Binder mutations against the ATP synthase epsilon chain

An arginine sits in a loop of the Thermotogaceae ATP synthase epsilon chain, between a proline and a second arginine, beside strands that carry several hydrophobic side chains. This is the site for a 67-residue minibinder. Nothing here is measured in a lab: structures and effects alike are computed predictions.

Target sequence: MIEVEILSPTSVCWKGKTSFVLVRTVVGAMGILPRRAPIVAQLAVDYVRCVTENGEKVFATYGGYMSCDGESKITIVASVVVPAEELDPHVFKDARERAEKLMEFEKKLYKNAKVEVDVKKGK

Starting binder: DKFYNINILGYYYKDGKRQPFDIPIKSKKDVEEAIKRVDKLIEKSKDNPDALEGFKEHKAALLYLLN

The predicted pose of the binder on its target:
């Protein structure tokens, strides 16, 4: 079992035991198994899905990071966390799309500024 | 598909130390193949209770993805 904590700056939003955690990171979708070696990943604005023995617990996170400590403990830190059952999915879809567009715009600005200095890193 | 095009992040044991065991899942067939690999790890781990419990948890999560 994985012990999961989901934190915001002001509170512990959720804490529970899970068999499997599904996240979307800025580099792709990932599923975390128990006893996974340590990893840190930057979260997209998207859902975090925690598989528990009582079913799936789903949270909308507005960016943040996930840390797996190698001892079956996951810490998720996000500026805003909303349980999916308390959320209008159309509102969250708009938030995800806005965050994705802002991230793409920011990447273009940094890429343009870097082109004159380091062509190797022009991704 | 909610669970496909996903990288499942797990582990295996080599020389008594946990190593990353990352499973790319693009289809149901990939889940079935991953379960077969985990079954071999379970068999190899009969003398290591911690590893055995962990690989059984791996299998349970893969079976969840299958259904």
């Amino acid at each position: 079992m994985i012990e999961v904590e989901i934190l915001s700056p002001t509170s512990v939003c959720w804490k529970g035991k899970t068999s499997f955690v599904l996240v979307r990171t800025v580099v792709g979708a990932m599923g975390i198994l128990p006893r996974r070696a340590p990893i840190v990943a930057q979260l997209a604005v998207d859902y975090v899905r925690c598989v528990t023995e009582n079913g799936e617990k789903v949270f909308a996170t507005y960016g943040g990071y996930m840390s797996c400590d190698g001892e079956s403990k996951i810490t998720i830190v996000a500026s805003v966390v909303v349980p999916a059952e308390e959320l209008d999915p159309h509102v969250f879809k708009d938030a995800r799309e806005r965050a994705e567009k802002l991230m793409e715009f920011e990447k273009k600005l940094y890429k343009n500024a870097k082109v004159e200095v380091d062509v190797k890193k022009g991704k | 598909d909610k669970f496909y095009n996903i990288n499942i992040l797990g582990y295996y044991y080599k020389d008594g130390k946990r190593q990353p065991f990352d499973i790319p899942i693009k289809s149901k067939k990939d889940v079935e193949e991953a379960i077969k690999r985990v079954d071999k790890l379970i068999e190899k781990s009969k003398d290591n209770p911690d590893a055995l419990e962990g690989f059984k948890e791996h299998k349970a999560a893969l079976l969840y993805l299958l259904n």

In the starting model, the binder's first strand pairs with the target backbone at A29, G31 and L33. Its second helix lies against target F20, L33, P34 and V51, and binder E53 and D22 form salt bridges with the two arginines, target R35 and R36 respectively. Each candidate is made from the baseline, the best design so far, and compared with it. Mutations always refer to the binder.

The first candidate is Y11→F/E57→P/A61→M/L65→Y. Its predicted binding trails the baseline's by far, and no reliable pose emerges. Binder Y11 and E57 had rested on target P34, Y11 also on R35, and A61 on target F20, while L65 had no steady contact. Proline could disrupt the second helix and methionine could crowd F20, but neither is tested alone.

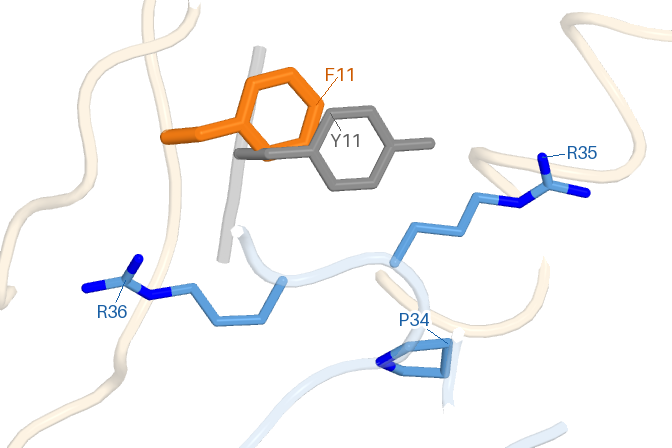
Y11→F near target P34, R35 and R36, overlaid on the baseline pose, with the old side chain gray, the new one orange and target residues blue. Each close-up shows one of several predicted models, with close polar atoms joined by dashes; the text goes by what most predictions agree on, which may be fewer bonds.

With F3→L/E57→L/H58→N, the binder is predicted to hold the target much less firmly. In the baseline, loop residue F3 touches target L22, and helix residues E57 and H58 touch target P34 and L33. The candidate cannot be placed with confidence. Trading two rings for smaller side chains may leave those target leucines poorly covered.

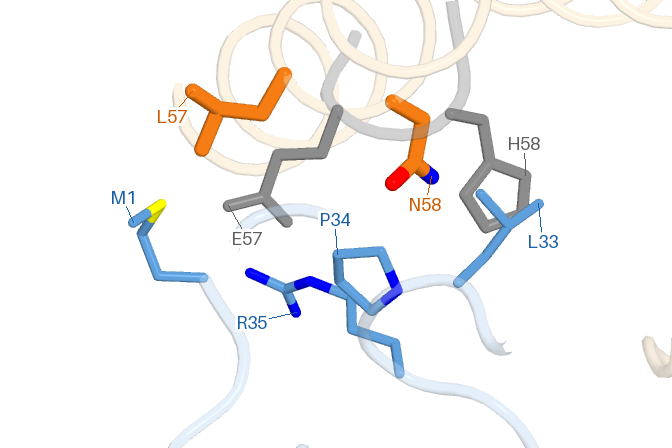
E57→L and H58→N near target L33, P34 and R35, overlaid on the baseline pose.

Once F3→V/N5→D/I6→Q/D22→H is introduced, the modelled interaction weakens sharply, leaving no dependable pose. Binder F3 and I6 had supplied hydrophobic contact with target L22, A29 and M30, and N5 had only grazed A29. The mutations make that patch smaller and more polar, and also remove the charge that binder D22 offered target R36. Any of these could contribute.

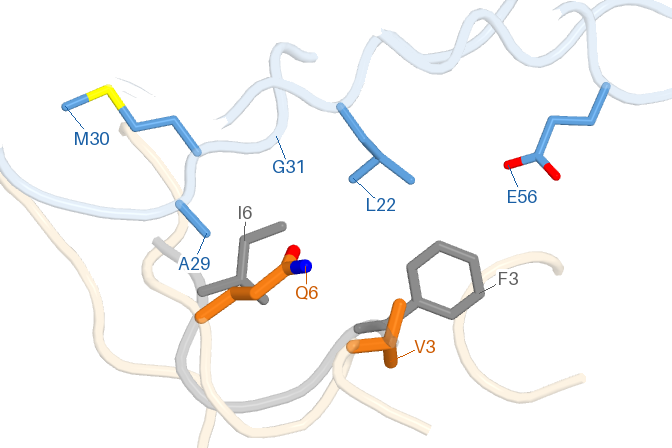
I6→Q and F3→V near target L22, A29 and M30, overlaid on the baseline pose.

F3→I/L9→Y/R18→M/E53→Q is predicted to be highly unfavorable for binding, again without a credible pose. Binder L9 had fitted against target M30 and R36 while its backbone paired with G31 and L33, and tyrosine may be too bulky there. The candidate also replaces the ring on target L22, the arginine that bonded to the backbone of target R35 and G70, and the glutamate paired with R35, so the cause stays open.

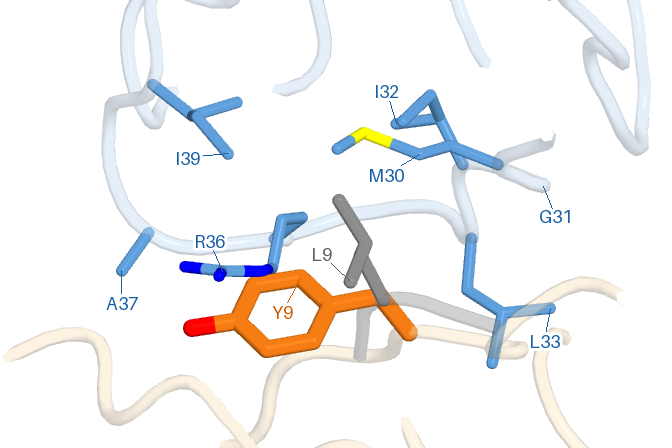
L9→Y among target M30, L33 and R36, overlaid on the baseline pose.

Predicted binding by the N7→I variant surpasses that of the baseline. This first-strand position keeps its backbone hydrogen bonds to target A29 and G31, and the new side chain adds packing against target M30. Isoleucine favors strand geometry and offers methionine a nonpolar surface, which plausibly explains the gain. N7→I enters the baseline.

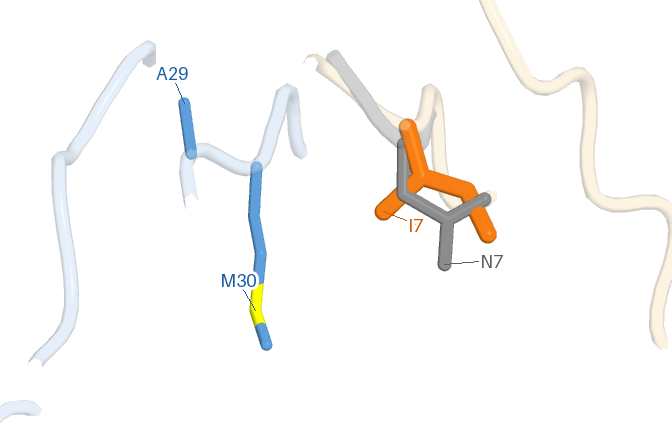
N7→I beside target A29 and M30.

With Y11→P, the binder is expected to grip the target far less firmly. In the current baseline, this loop tyrosine lies against target P34 and R35 and hydrogen-bonds to R35. Proline cannot make that side-chain bond and restricts the backbone. No trustworthy pose results, suggesting that the loop, in this sequence context, accommodates the swap poorly.

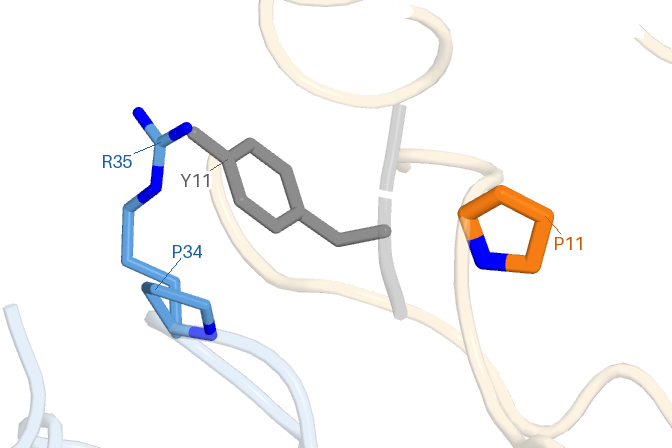
Y11→P beside target P34 and R35.

When I6→D is introduced, the computed interaction weakens greatly and the pose becomes uncertain. Binder I6, on the first strand, had nestled against target L22, A29 and M30. Aspartate is a poor strand former and would put a charge on that nonpolar surface, both likely costs.

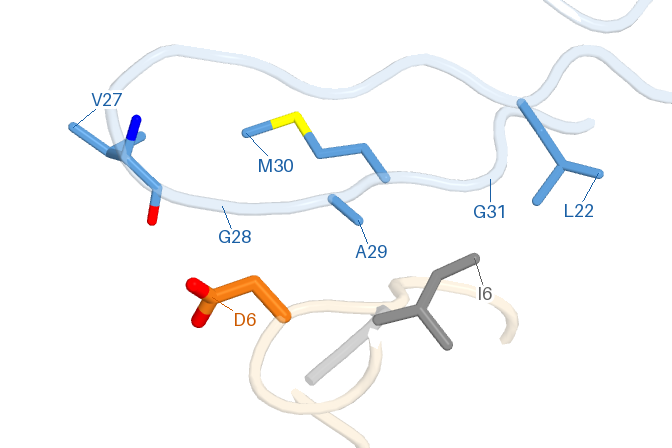
I6→D near target L22, A29 and M30, overlaid on the baseline pose.

D1→N is strongly unfavorable for predicted binding. The binder's N-terminal residue had no steady contact with the target, yet the candidate loses its reliable pose. The contacts do not explain this.

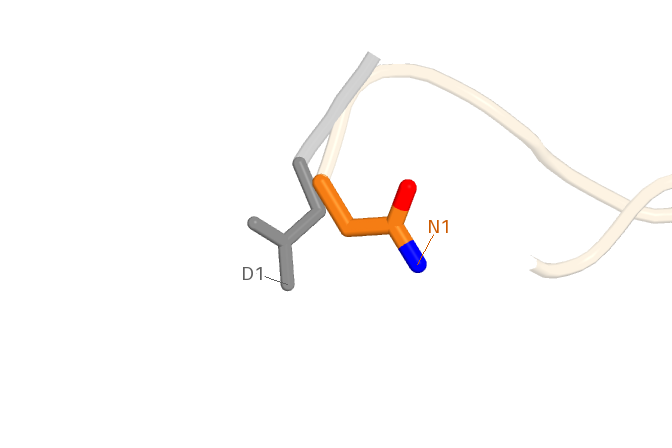
D1→N overlaid on the baseline pose, with no target residue close enough to be drawn.

Modelled binding by the E57→Q variant falls far behind the baseline's. Here binder E57, on the second helix, rests on target P34 and forms a salt bridge with target R35. Glutamine keeps roughly the shape but drops the charge, and no convincing pose remains. The likely inference is that the negative charge near R35 matters.

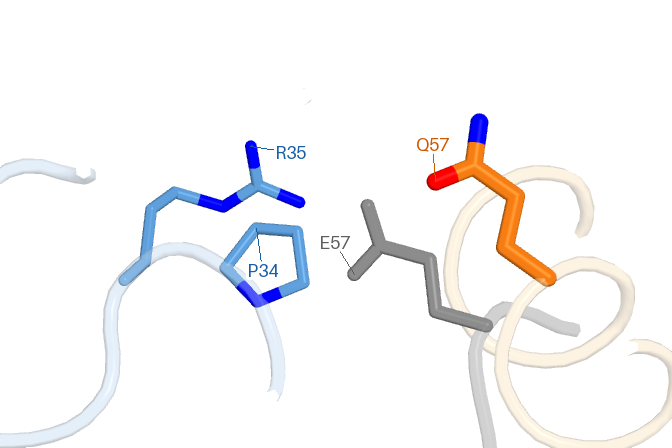
E57→Q near target P34 and R35, overlaid on the baseline pose.

With Y4→E/Y11→P/Y12→D/P24→Y, the binder is predicted to hold the target much more firmly. Binder P11 retains packing on target P34 and R35 without the tyrosine's hydrogen bond. Loop positions 4 and 12 and second-strand position 24 make no steady contact before or after. Elsewhere, binder N5 gains hydrogen bonds to the backbone of target V27 and A29, and binder P20 meets target R36. Binder I6 lets go of target L22 and M30, and I8 of F20.

Since Y11→P alone is predicted to hurt, its effect evidently depends on the accompanying mutations. Longer strand pairing, or added negative charge facing an arginine-bearing site, may help, but no single mutation can take the credit. All four are carried forward.

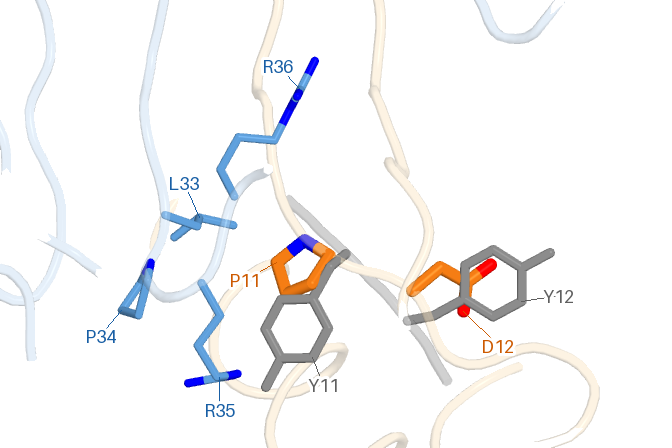
Y11→P and Y12→D near target P34, R35 and R36.

Once P11→Y/Q19→A/D22→R is introduced, the predicted interaction weakens. The restored tyrosine touches target P34, R35 and R36 and hydrogen-bonds to R35, while loop position 19 stays out of contact. On the second strand, R22 loses the aspartate's salt bridge to target R36, and binder P20 also leaves R36. Placing a positive charge near that arginine may outweigh whatever the tyrosine adds.

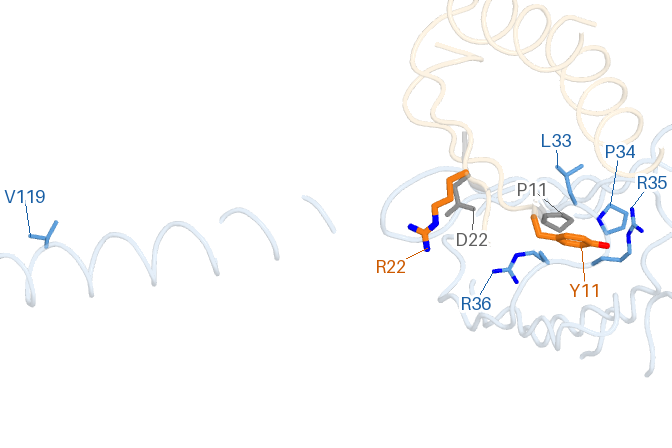
P11→Y and D22→R near target P34, R35 and R36.

N5→K/A61→L/Y64→F is very unfavorable for computed binding and yields no secure pose. Binder N5 had bonded to the backbone of target V27 and A29. On the second helix, A61 and Y64 had shared target F20, with Y64 also touching V51 and hydrogen-bonding to E56. Phenylalanine lacks the hydroxyl for that bond, and leucine may crowd F20, though the effects cannot be separated.

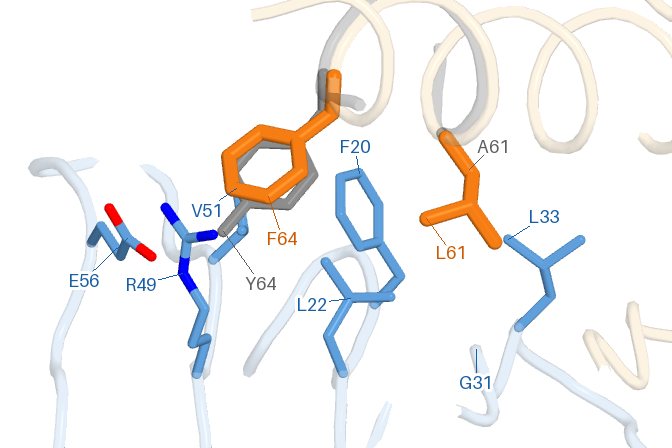
Y64→F and A61→L near target F20, V51 and E56.

Predicted binding by P11→E/Y13→L/R18→Y/E53→D trails the baseline's by a wide margin. Binder E11 keeps contact with target R35 but not P34, and L13 loses the tyrosine's hydrogen bond to R35. Y18 only brushes R35, without the arginine's bonds to the backbone of target R35 and G70, and D53 loses an already faint contact. Packing of binder I7 on target M30 and of P20 on R36 also disappears. The loss may reflect this broad loosening, which a new acid near R35 does not offset.

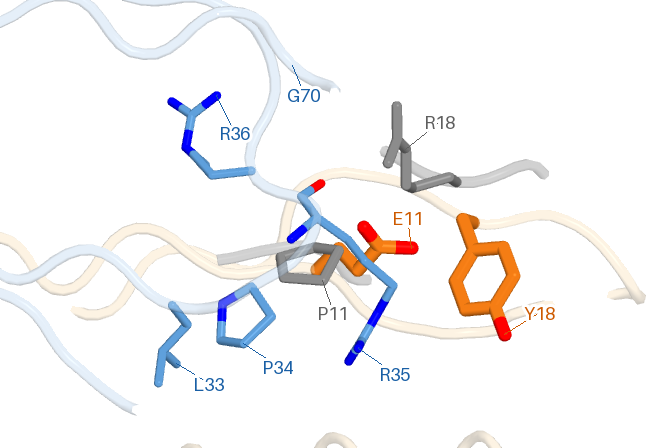
P11→E and R18→Y near target P34, R35 and G70.

With A61→G, the binder is expected to hold the target far more weakly, and its placement is no longer reliable. The alanine's methyl group had sat against target F20. Glycine removes that contact and tends to destabilize helices, so both packing and support for the second helix may suffer.

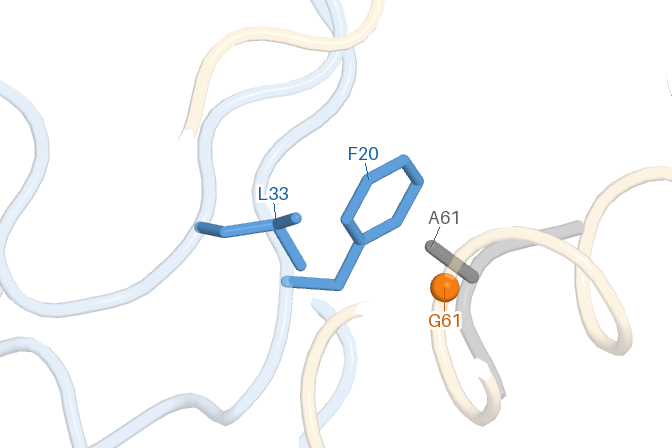
A61→G near target F20 and L33.

After P11→Y/R18→Q/P20→E/D22→R, the modelled interaction weakens greatly. Binder Y11 contacts target R35, R36 and A37 and bonds to the A37 backbone, but P34 is no longer touched. Q18 gives up the bonds to the backbone of target R35 and G70. Loop residue E20 gains a salt bridge to target R36, while R22 loses one and merely skims target K121. The new contacts apparently do not compensate for the displaced ones.

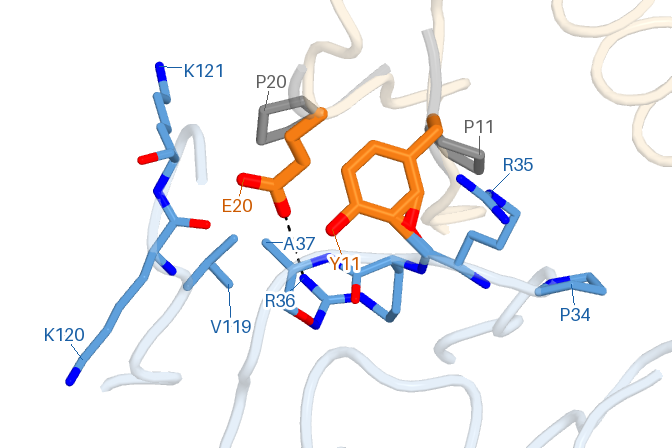
P11→Y and P20→E near target R35, R36 and A37.

D22→E is predicted to be unfavorable for binding. The charge is preserved, yet the salt bridge to target R36 disappears, along with the bonds from binder R18 to the backbone of target R35 and G70. One extra methylene seems enough to misplace the carboxylate, suggesting that reach matters here as well as charge.

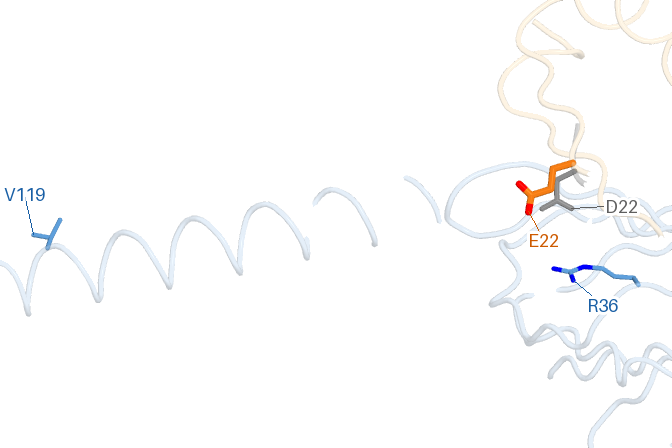
D22→E near target R36 and V119.

Predicted binding by Y13→P/F21→L/R37→K far surpasses that of the baseline. Binder P13 gives up the tyrosine's hydrogen bond to target R35. Position 21, in a loop, and position 37, in the first helix, have no steady contact before or after. Elsewhere, binder D12 gains a backbone-to-backbone hydrogen bond with target R35, P11 reaches target L33, and I8 returns to target F20. Binder R18 loses its bonds to the target backbone, and P20 leaves R36. Proline may shape the loop for closer backbone pairing, but its part is not isolated. All three mutations are kept.

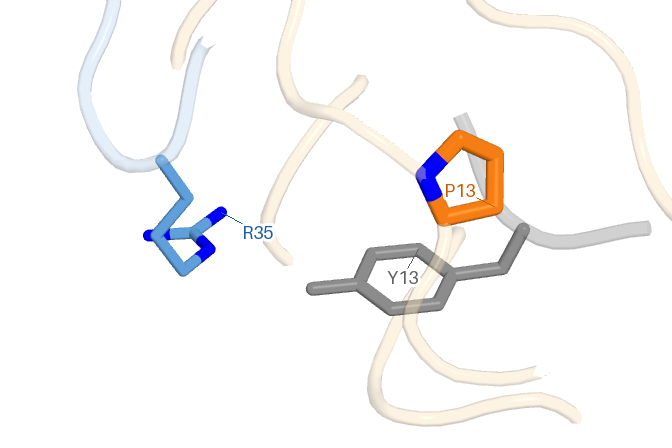
Y13→P near target R35.

That candidate is the best overall, with a confidently modelled interface and far better predicted binding than the start. It carries Y4→E/N7→I/Y11→P/Y12→D/Y13→P/F21→L/P24→Y/R37→K.

Final binder: DKFENIIILGPDPKDGKRQPLDIYIKSKKDVEEAIKKVDKLIEKSKDNPDALEGFKEHKAALLYLLN

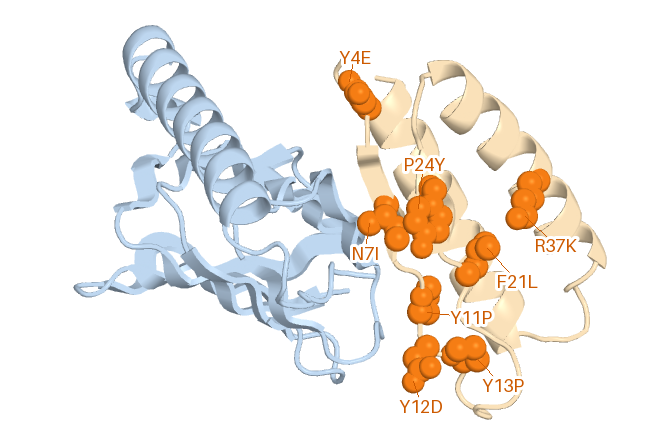
The final complex, with the target pale blue, the binder pale orange and side chains that differ from the start as orange spheres.

The predictions favor a binder strand that pairs with target A29, G31 and L33, with N5 also bonding to the V27 backbone. Hydrophobic side chains at binder positions 6 to 9 cover target A29, M30, F20 and L33. Isoleucine at 7 is the one isolated improvement, and aspartate at 6 is disfavored. On the second helix, the models favor H58 against target L33, alanine over glycine at 61 against F20, and Y64 to cover F20 and V51 while bonding to E56.

Around target R35, the favored arrangement has glutamates at binder 53 and 57, with direct support for keeping the charge at 57, and a P11-D12-P13 loop that meets the target backbone. That loop is best treated together with its accompanying mutations, since proline at 11 alone is predicted to weaken binding. Aspartate is preferred to glutamate at 22, and arginine there appears only in candidates with weaker predicted binding, although the bridge to target R36 is absent from the final model. Extra side-chain contacts do not by themselves assure a gain, and even residues with no target contact, such as binder D1, can sway the prediction.